Interviewer: The target is a small secreted protein from Penicillium, possibly just one domain of it: MQISQLLLATGLFASSIFAAPIANSDWTIRDMKRVCNSENTSCTWTFGIDSGSGITDCTYVVEADDASHADGGLSKCGEYSVSSGWSGQFDPTNGFTTFSVVNDETRQQIWPGYEDSQLVSGEVVKPDQSYPPTALP

The starting minibinder is: DEEKLVIWIRLQLMRQMIKFAEQMLKKKIKEMGSPEEAEEIIRKFEKMIERMERRLEAMEEELQ

Structure prediction before any mutation:
């Protein structure tokens, strides 16, 4: 199979004559899951950060009273800095958590988000979620 | 310095929470069919953002 045939197919989807885009690099958060202890004083998030150059496995721990509804602190995960916050203000029956995931070397970041209903019983979130990175100011 | 970066990251997280909540609200609006109720919820949301931003700006000034 020729590379040119693949490029034409990509171009057709983009309605362009030639589409050899420099890839994108949406980052994908792989296999996200959250497991909290029975007292809800510690929640452990595990996930892979895939920026297209390899996957960095991350274990991110939030310790607090009512930990599943708490903000998480800034901590390191390979070359990434990760932090989180939870909100139930907008729907008290289904809150959500937003993360800041920053590549400290490239100074790019994404803000993954997950509803509480996606995290039930510590199941892995499917499908994996992808985000276009943005530069830090 | 590192304390200011932490505060800036918290501010950005709050702004991204607002965007996430707007997406959840858009899904609810499609089910409701009542744009007046949606406008009211959005207005309350914008007020909440404004208060949160002012608090963070005050915290930044105290750190200087």
């Amino acid at each position: 199979m020729q590379i040119s045939q693949l490029l034409l197919a990509t171009g057709l989807f983009a309605s362009s004559i030639f589409a050899a885009p420099i890839a994108n690099s949406d980052w994908t958060i792989r296999d996200m899951k959250r497991v909290c202890n029975s007292e809800n004083t510690s929640c452990t998030w595990t996930f892979g950060i895939d920026s297209g150059s390899g996957i960095t496995d991350c274990t991110y721990v939030v310790e607090a009273d009512d930990a599943s509804h708490a903000d998480g602190g800034l901590s390191k995960c390979g070359e990434y800095s990760v932090s989180s916050g939870w909100s139930g203000q907008f729907d008290p029956t289904n809150g959500f958590t937003t993360f800041s995931v920053v590549n400290d070397e490239t100074r790019q970041q994404i803000w993954p988000g997950y509803e509480d209903s996606q995290l039930v019983s510590g199941e892995v979130v499917k499908p994996d979620q992808s985000y276009p990175p943005t530069a830090l100011p | 310095d590192e304390e200011k970066l932490v505060i800036w990251i918290r501010l950005q997280l709050m702004r991204q929470m607002i965007k996430f909540a707007e997406q959840m609200l858009k899904k609810k609006i499609k089910e409701m069919g009542s744009p007046e109720e949606a406008e009211e919820i959005i207005r309350k949301f914008e007020k909440m953002i404004e208060r949160m931003e002012r608090r963070l700006e005050a915290m930044e000034e105290e750190l200087q």

All structures and outcomes here are computational predictions, with no experimental measurements behind them.

In what direction, if any, would Arg10Gln, Met14Val and Gln16Asn, all in the binder's first helix, move binding?

Designer: Downward, by prediction, and the complex can no longer be placed reliably. In the starting design, Arg10 forms a salt bridge with the target's Asp71 and hydrogen bonds to the backbone of Gly72 and Ser84. The binder's Gln16 lies against the target's Trp111, while Met14 has no lasting partner. Removing arginine's charge may be costly, but the mutations come together, so none can be singled out.

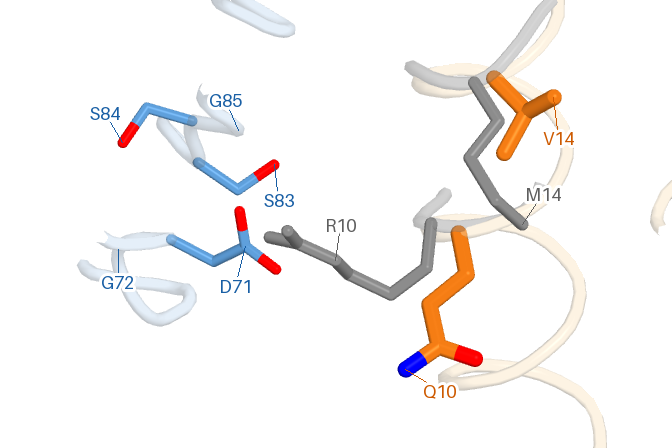
Arg10Gln and Met14Val near the target's Asp71, Gly72 and Ser84, with old side chains gray, new ones orange and target residues blue. The close-ups each come from a single predicted structure, whose polar contacts are dashed; the discussion ignores those that don't recur across predictions.

Interviewer: Would ordering Ala21Trp give me a better binder than the baseline, our best design so far?

Designer: No, a far worse one is predicted. Ala21, in the first helix, rests on the target's Phe90. With tryptophan there, no dependable binding arrangement emerges. I infer that a space suited to a methyl group cannot take a bulky double ring.

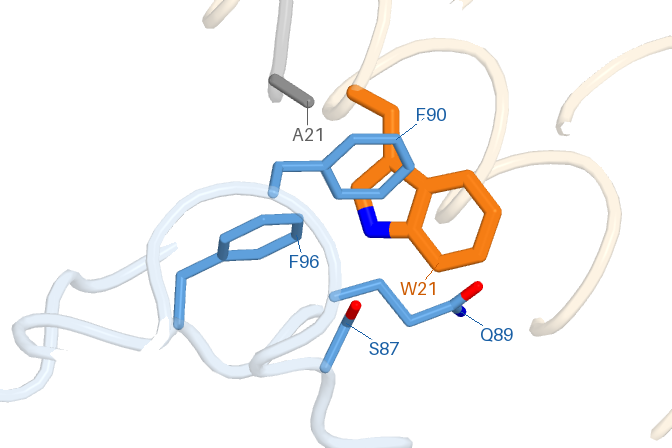
Ala21Trp laid onto the earlier design's pose, near the target's Phe90 and Phe96.

Interviewer: What's the effect of Ala21Trp together with Met24Asn?

Designer: Negative, and strongly so in the prediction. Met24, a helical turn beyond Ala21, normally lies against the target's Phe96 and Glu115. Again the binder's placement is uncertain. A shorter, polar neighbour does not rescue the tryptophan, and since Ala21Trp is already so damaging alone, we learn little about asparagine itself.

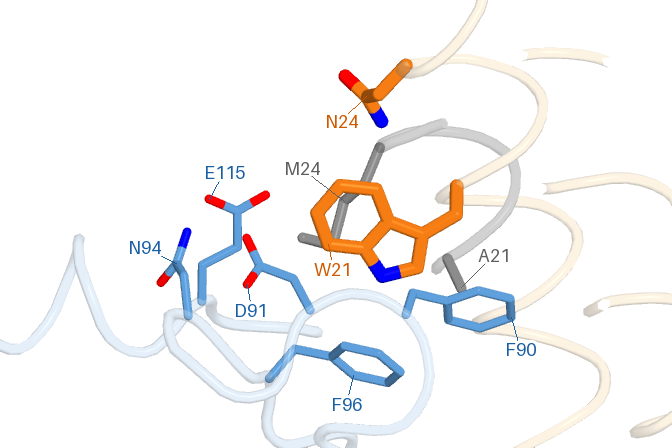
Ala21Trp and Met24Asn near the target's Phe90, Phe96 and Glu115.

Interviewer: Is Leu13Ile favourable or unfavourable for binding?

Designer: Favourable, as modelled, and this candidate becomes the baseline. Leu13, in the first helix, sits on the target's Ser84, Thr98, Phe99 and Ser100. Isoleucine gives up Phe99, keeps the rest and reaches Ser83, while the binder's Met17 picks up the target's Ser87. Both side chains are hydrophobic and equal in size, so shape is the likely explanation: branching nearer the backbone may fit these strands better.

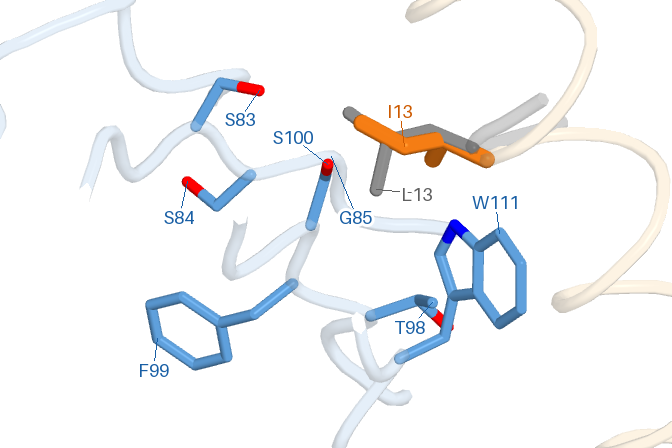
Leu13Ile among the target's Ser83, Ser84, Thr98, Phe99 and Ser100.

Interviewer: Before I put Lys28Ile on the order sheet, does it hurt binding?

Designer: Yes, predicted binding suffers badly. Lys28, late in the first helix, makes a salt bridge with Asp91 in a target loop. Isoleucine is shorter and uncharged, and the candidate has no trustworthy docked position. As this is the only mutation, it suggests that the charge pairing helps anchor the helix.

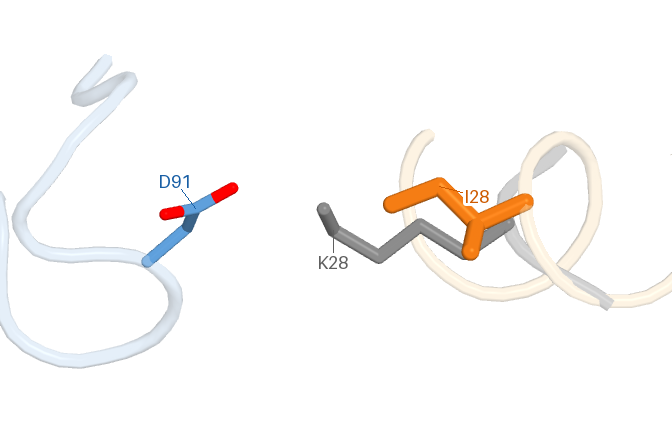
Lys28Ile laid onto the earlier design's pose, beside the target's Asp91.

Interviewer: Which way would Leu5Phe and Phe45Trp move binding?

Designer: Upward, the prediction says, so both enter the baseline. Near the start of the first helix, Leu5 has no steady partner, whereas phenylalanine reaches the target's Leu136. In the second helix, Trp45 keeps the old contact with the target's Phe90, adds Asp91, and hydrogen bonds to the Phe90 backbone, which phenylalanine's ring cannot do. The binder's Ala21 also meets the target's Phe96. Either mutation, or both, could explain the gain.

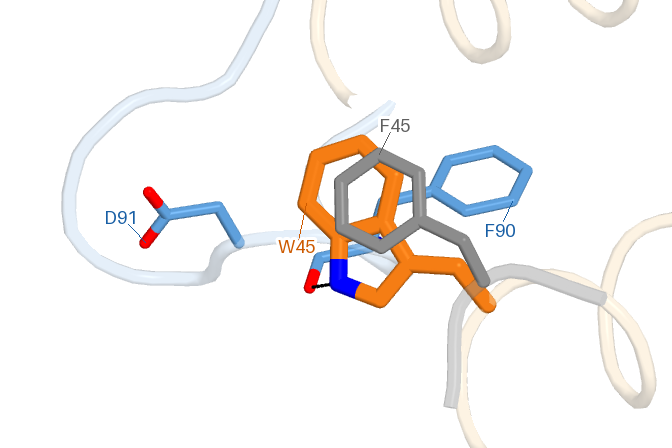
Phe45Trp beside the target's Phe90 and Asp91.

Interviewer: Would Arg10Trp, Gln12Met and Phe20Leu, all in the first helix, give me a better binder?

Designer: No, I expect a much worse one. Trp10 touches the target's Asp71 and Gly85 but cannot form arginine's salt bridge. Met12 settles against the target's Trp111, which glutamine only grazes. Leu20 keeps the target's Phe96 and Gly113 but loses Tyr114 and Glu115, which the larger ring reaches. The lost charge and reduced coverage plausibly outweigh the added packing, though I cannot separate them.

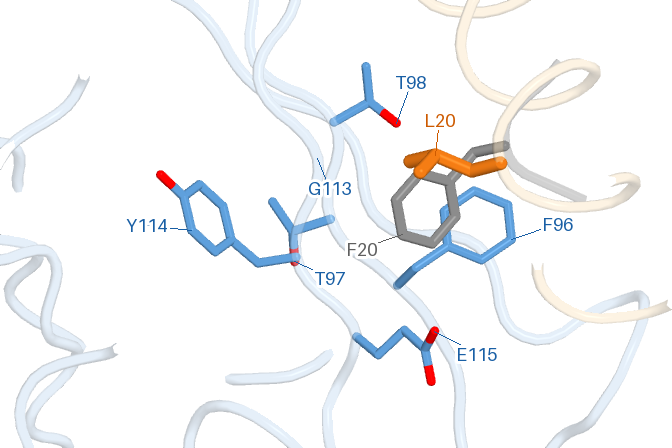
Phe20Leu near the target's Phe96, Gly113, Tyr114 and Glu115.

Interviewer: What's the effect of Met17Gln, Trp45Tyr and Met48Val?

Designer: Positive, as computed, and all three carry forward. Gln17 keeps methionine's contacts with the target's Ser87 and Phe96 but drops Gly85 and Trp86. In the second helix, Tyr45 stays on the target's Phe90 without the hydrogen bond or the Asp91 contact, and Val48 covers Gln89 and Phe90 as methionine does. The binder's Ile9 gains the target's Ser100, while Ile13 loses Thr98. These contacts don't explain the improvement, and no mutation can claim it alone.

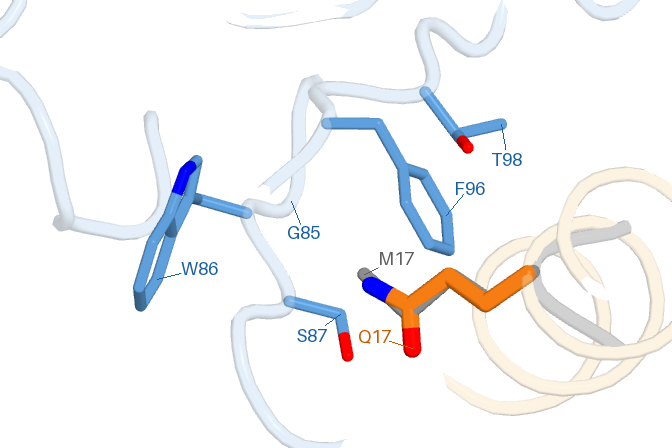
Met17Gln near the target's Gly85, Trp86, Ser87 and Phe96.

Interviewer: Are Gln16Asn and Lys27Arg, taken together, favourable or unfavourable?

Designer: Unfavourable, according to the prediction. Both first-helix positions keep their partners: Asn16 still lies on the target's Trp111, and Arg27 preserves lysine's salt bridge with the target's Glu115. The binder's Phe20 even gains the target's Thr98. The cause isn't evident from those contacts.

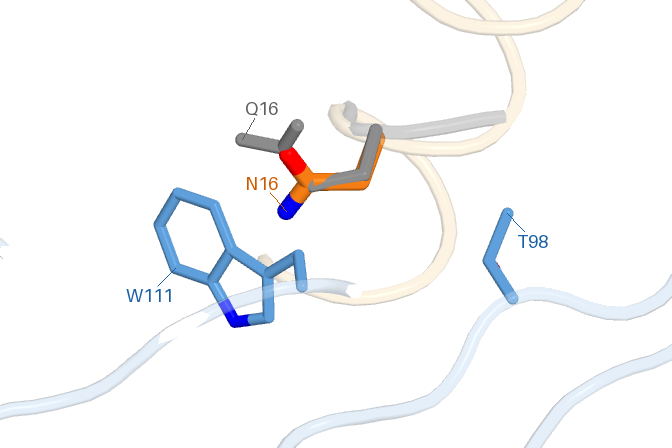
Gln16Asn near the target's Thr98 and Trp111.

Interviewer: Before I order Gln16Asn on its own, does it hurt binding?

Designer: Yes, modelled binding suffers, so this mutation could account for the previous result. Asn16 still touches the target's Trp111 and the binder's Phe20 again gains Thr98, but Ile9 loses the target's Ser100. Asparagine has the same amide as glutamine on a chain one carbon shorter. Perhaps that extra length lets glutamine lie more comfortably against the tryptophan ring.

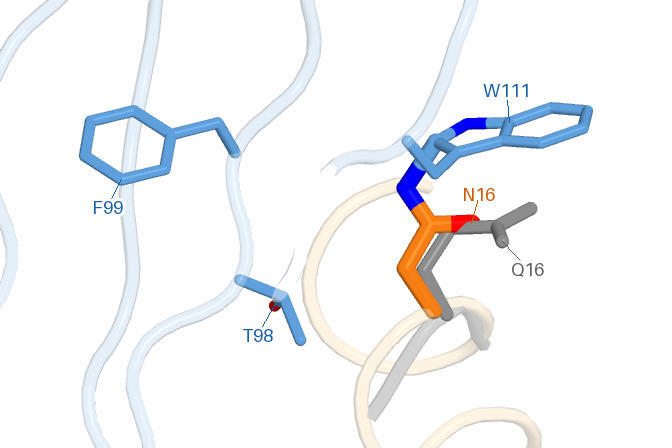
Gln16Asn near the target's Thr98 and Trp111, with the old binder laid onto the new pose.

Interviewer: In what direction would Trp8Tyr, Ile9Asn and Gln16Asn move binding?

Designer: Steeply downward, by prediction. Early in the first helix, Trp8 covers the target's Leu136 and Pro137, whereas tyrosine merely brushes Pro137. Asn9 loses isoleucine's contact with the target's Ser100 and finds no steady replacement, and the binder's Ile13 leaves Ser100 too. Asn16 stays on Trp111 and adds a hydrogen bond to it. That apparently cannot make up for looser packing along this end of the helix.

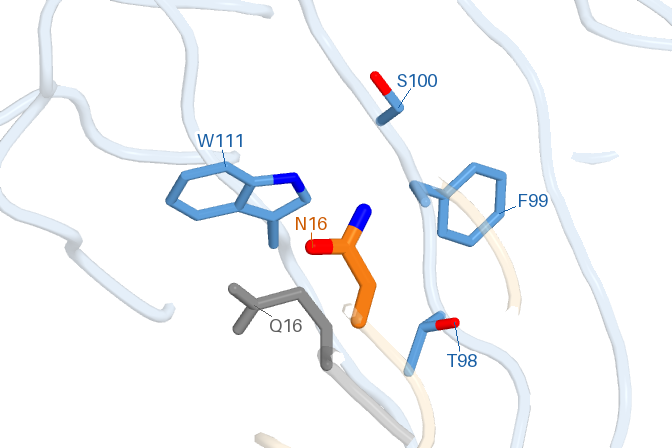
Gln16Asn near the target's Thr98, Ser100 and Trp111.

Interviewer: Would ordering Ile9Asn with Lys27Arg get me a better binder?

Designer: No, an equivalent one is predicted, and the baseline stays. Here Asn9 trades isoleucine's packing for hydrogen bonds to the target's Ser83 and Ser100, whose hydroxyl groups suit an amide. Arg27 again pairs with the target's Glu115. Both look like even exchanges, although small opposing effects could be cancelling.

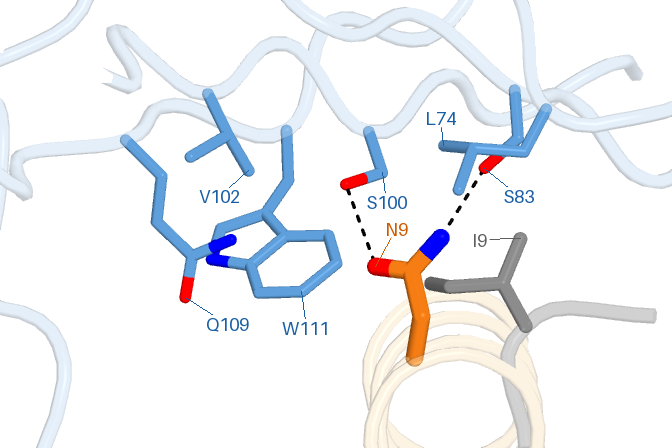
Ile9Asn near the target's Ser83 and Ser100.

Interviewer: What's the effect of Val6Ile and Trp8Tyr?

Designer: Neutral, as modelled, so neither is kept. Position 6, early in the first helix, only skims the target's Leu74 with either side chain. Tyr8 loses the target's Leu136 but keeps Pro137 and hydrogen bonds to Gln109. The polar contact may compensate for the smaller ring.

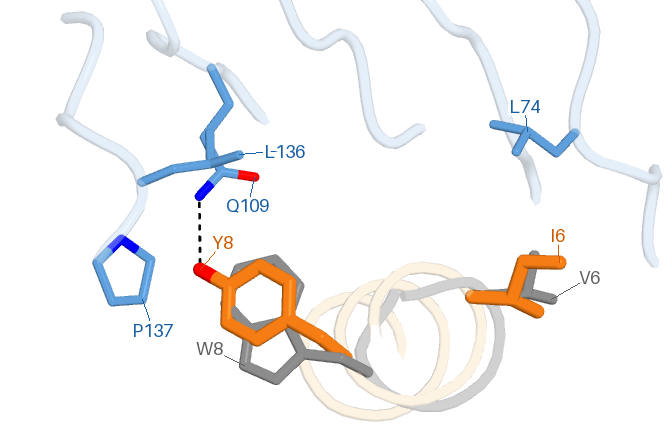
Trp8Tyr and Val6Ile near the target's Leu74, Gln109, Leu136 and Pro137.

Interviewer: Would you call Arg10Lys with Gln16Tyr favourable or unfavourable?

Designer: Unfavourable, in the prediction. Lys10 retains the positive charge, yet holds neither the salt bridge to the target's Asp71 nor the backbone hydrogen bonds to Gly72 and Ser84. Arginine's broad, flat tip can bond in several directions at once, which may be what this site needs. Tyr16 stays on the target's Trp111, and the binder's Gln17 gains a hydrogen bond to the target's Gly85 backbone. I suspect the lysine, but the tyrosine may contribute.

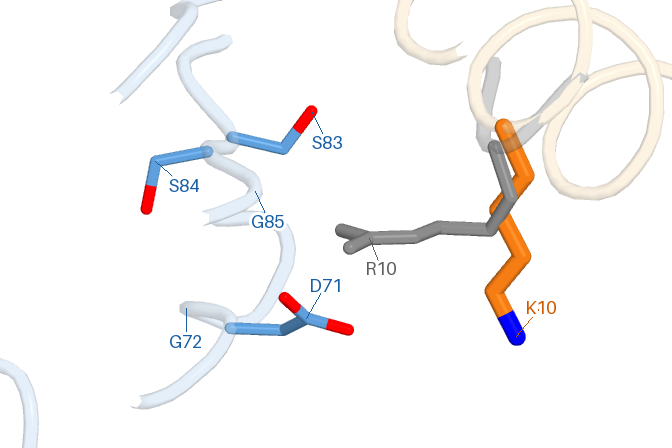
Arg10Lys near the target's Asp71, Gly72 and Ser84.

Interviewer: Before Gln17Arg and Lys44Ala go on the order sheet, do they hurt binding?

Designer: Yes, severely, by prediction, and where the binder sits becomes unclear. Gln17 lies against the target's Ser87 and Phe96, while Lys44, in the second helix, has no regular target contact. Methionine and glutamine both fit at position 17, so a longer, charged arginine may be hard to accommodate. An indirect effect of Lys44Ala remains possible.

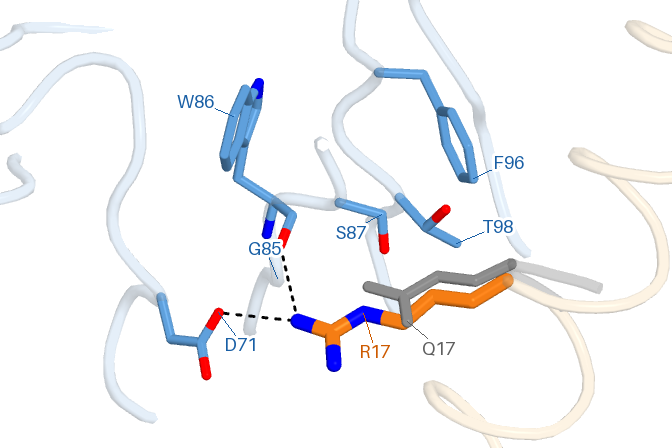
Gln17Arg near the target's Ser87 and Phe96.

Interviewer: Which way, if any, would Trp8Tyr alone move binding?

Designer: Neither way; predicted binding stays about level, and the baseline keeps tryptophan. Tyrosine again holds the target's Pro137 and swaps Leu136 for a hydrogen bond to Gln109, while the binder's Ile9 loses Ser100. So this mutation alone doesn't explain the steep drop seen alongside Ile9Asn and Gln16Asn.

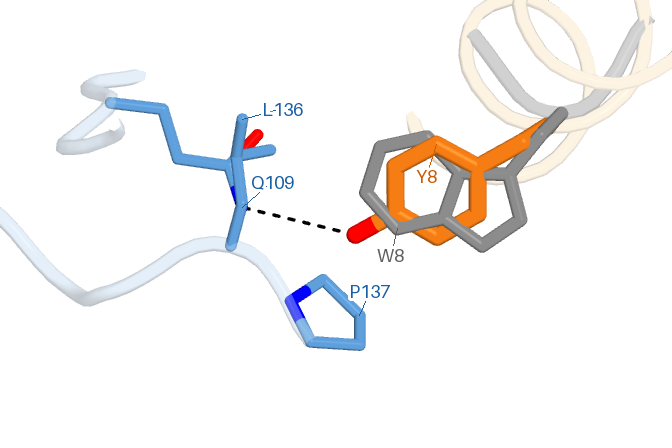
Trp8Tyr near the target's Gln109, Leu136 and Pro137.

Interviewer: Which design comes out best overall?

Designer: The one carrying Leu5Phe, Leu13Ile, Met17Gln, Phe45Tyr and Met48Val relative to the start. It is predicted to bind far better than the starting design, with a confidently modelled interface: DEEKFVIWIRLQIMRQQIKFAEQMLKKKIKEMGSPEEAEEIIRKYEKVIERMERRLEAMEEELQ

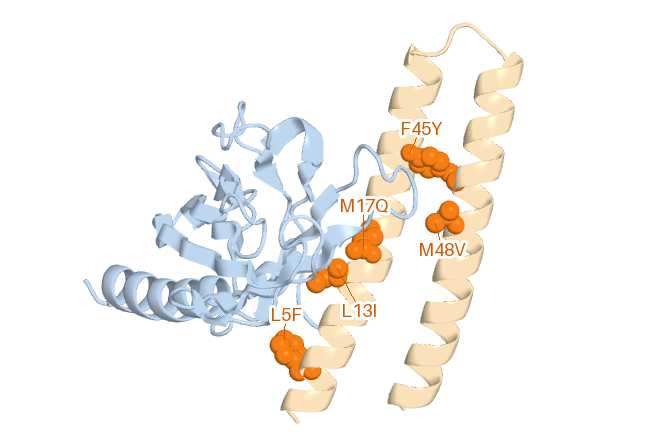
The whole final complex, with the target pale blue, the binder pale orange and side chains that differ from the start as orange spheres.

Interviewer: What does this target want from a binder?

Designer: The predictions favour a first helix that packs across the target's strands, held by positive side chains facing its acidic residues. On the binder, that means arginine at 10 for Asp71 and the nearby backbone, lysine at 28 for Asp91, and lysine or probably arginine at 27 for Glu115.

Along that helix, they favour isoleucine at 13 against the target's serines, glutamine at 16 on Trp111, an uncharged side chain at 17 and a small alanine at 21. Phe20 and Met24 cover the target's Phe96 and Glu115, though neither is changed in isolation. Position 8 accepts tryptophan or tyrosine against Pro137, and position 9 can be hydrophobic or polar, depending on context. From the second helix, Tyr45, Val48, Ile49 and Met52 gather around the target's Phe90. Phe5 is retained, but its Leu136 contact doesn't persist in the final model.

The clearest things to avoid are tryptophan at 21, isoleucine in place of the lysine at 28, and asparagine at 16. Replacing Arg10, shrinking Phe20 or putting arginine at 17 also looks risky, although those predictions come only from combined mutations.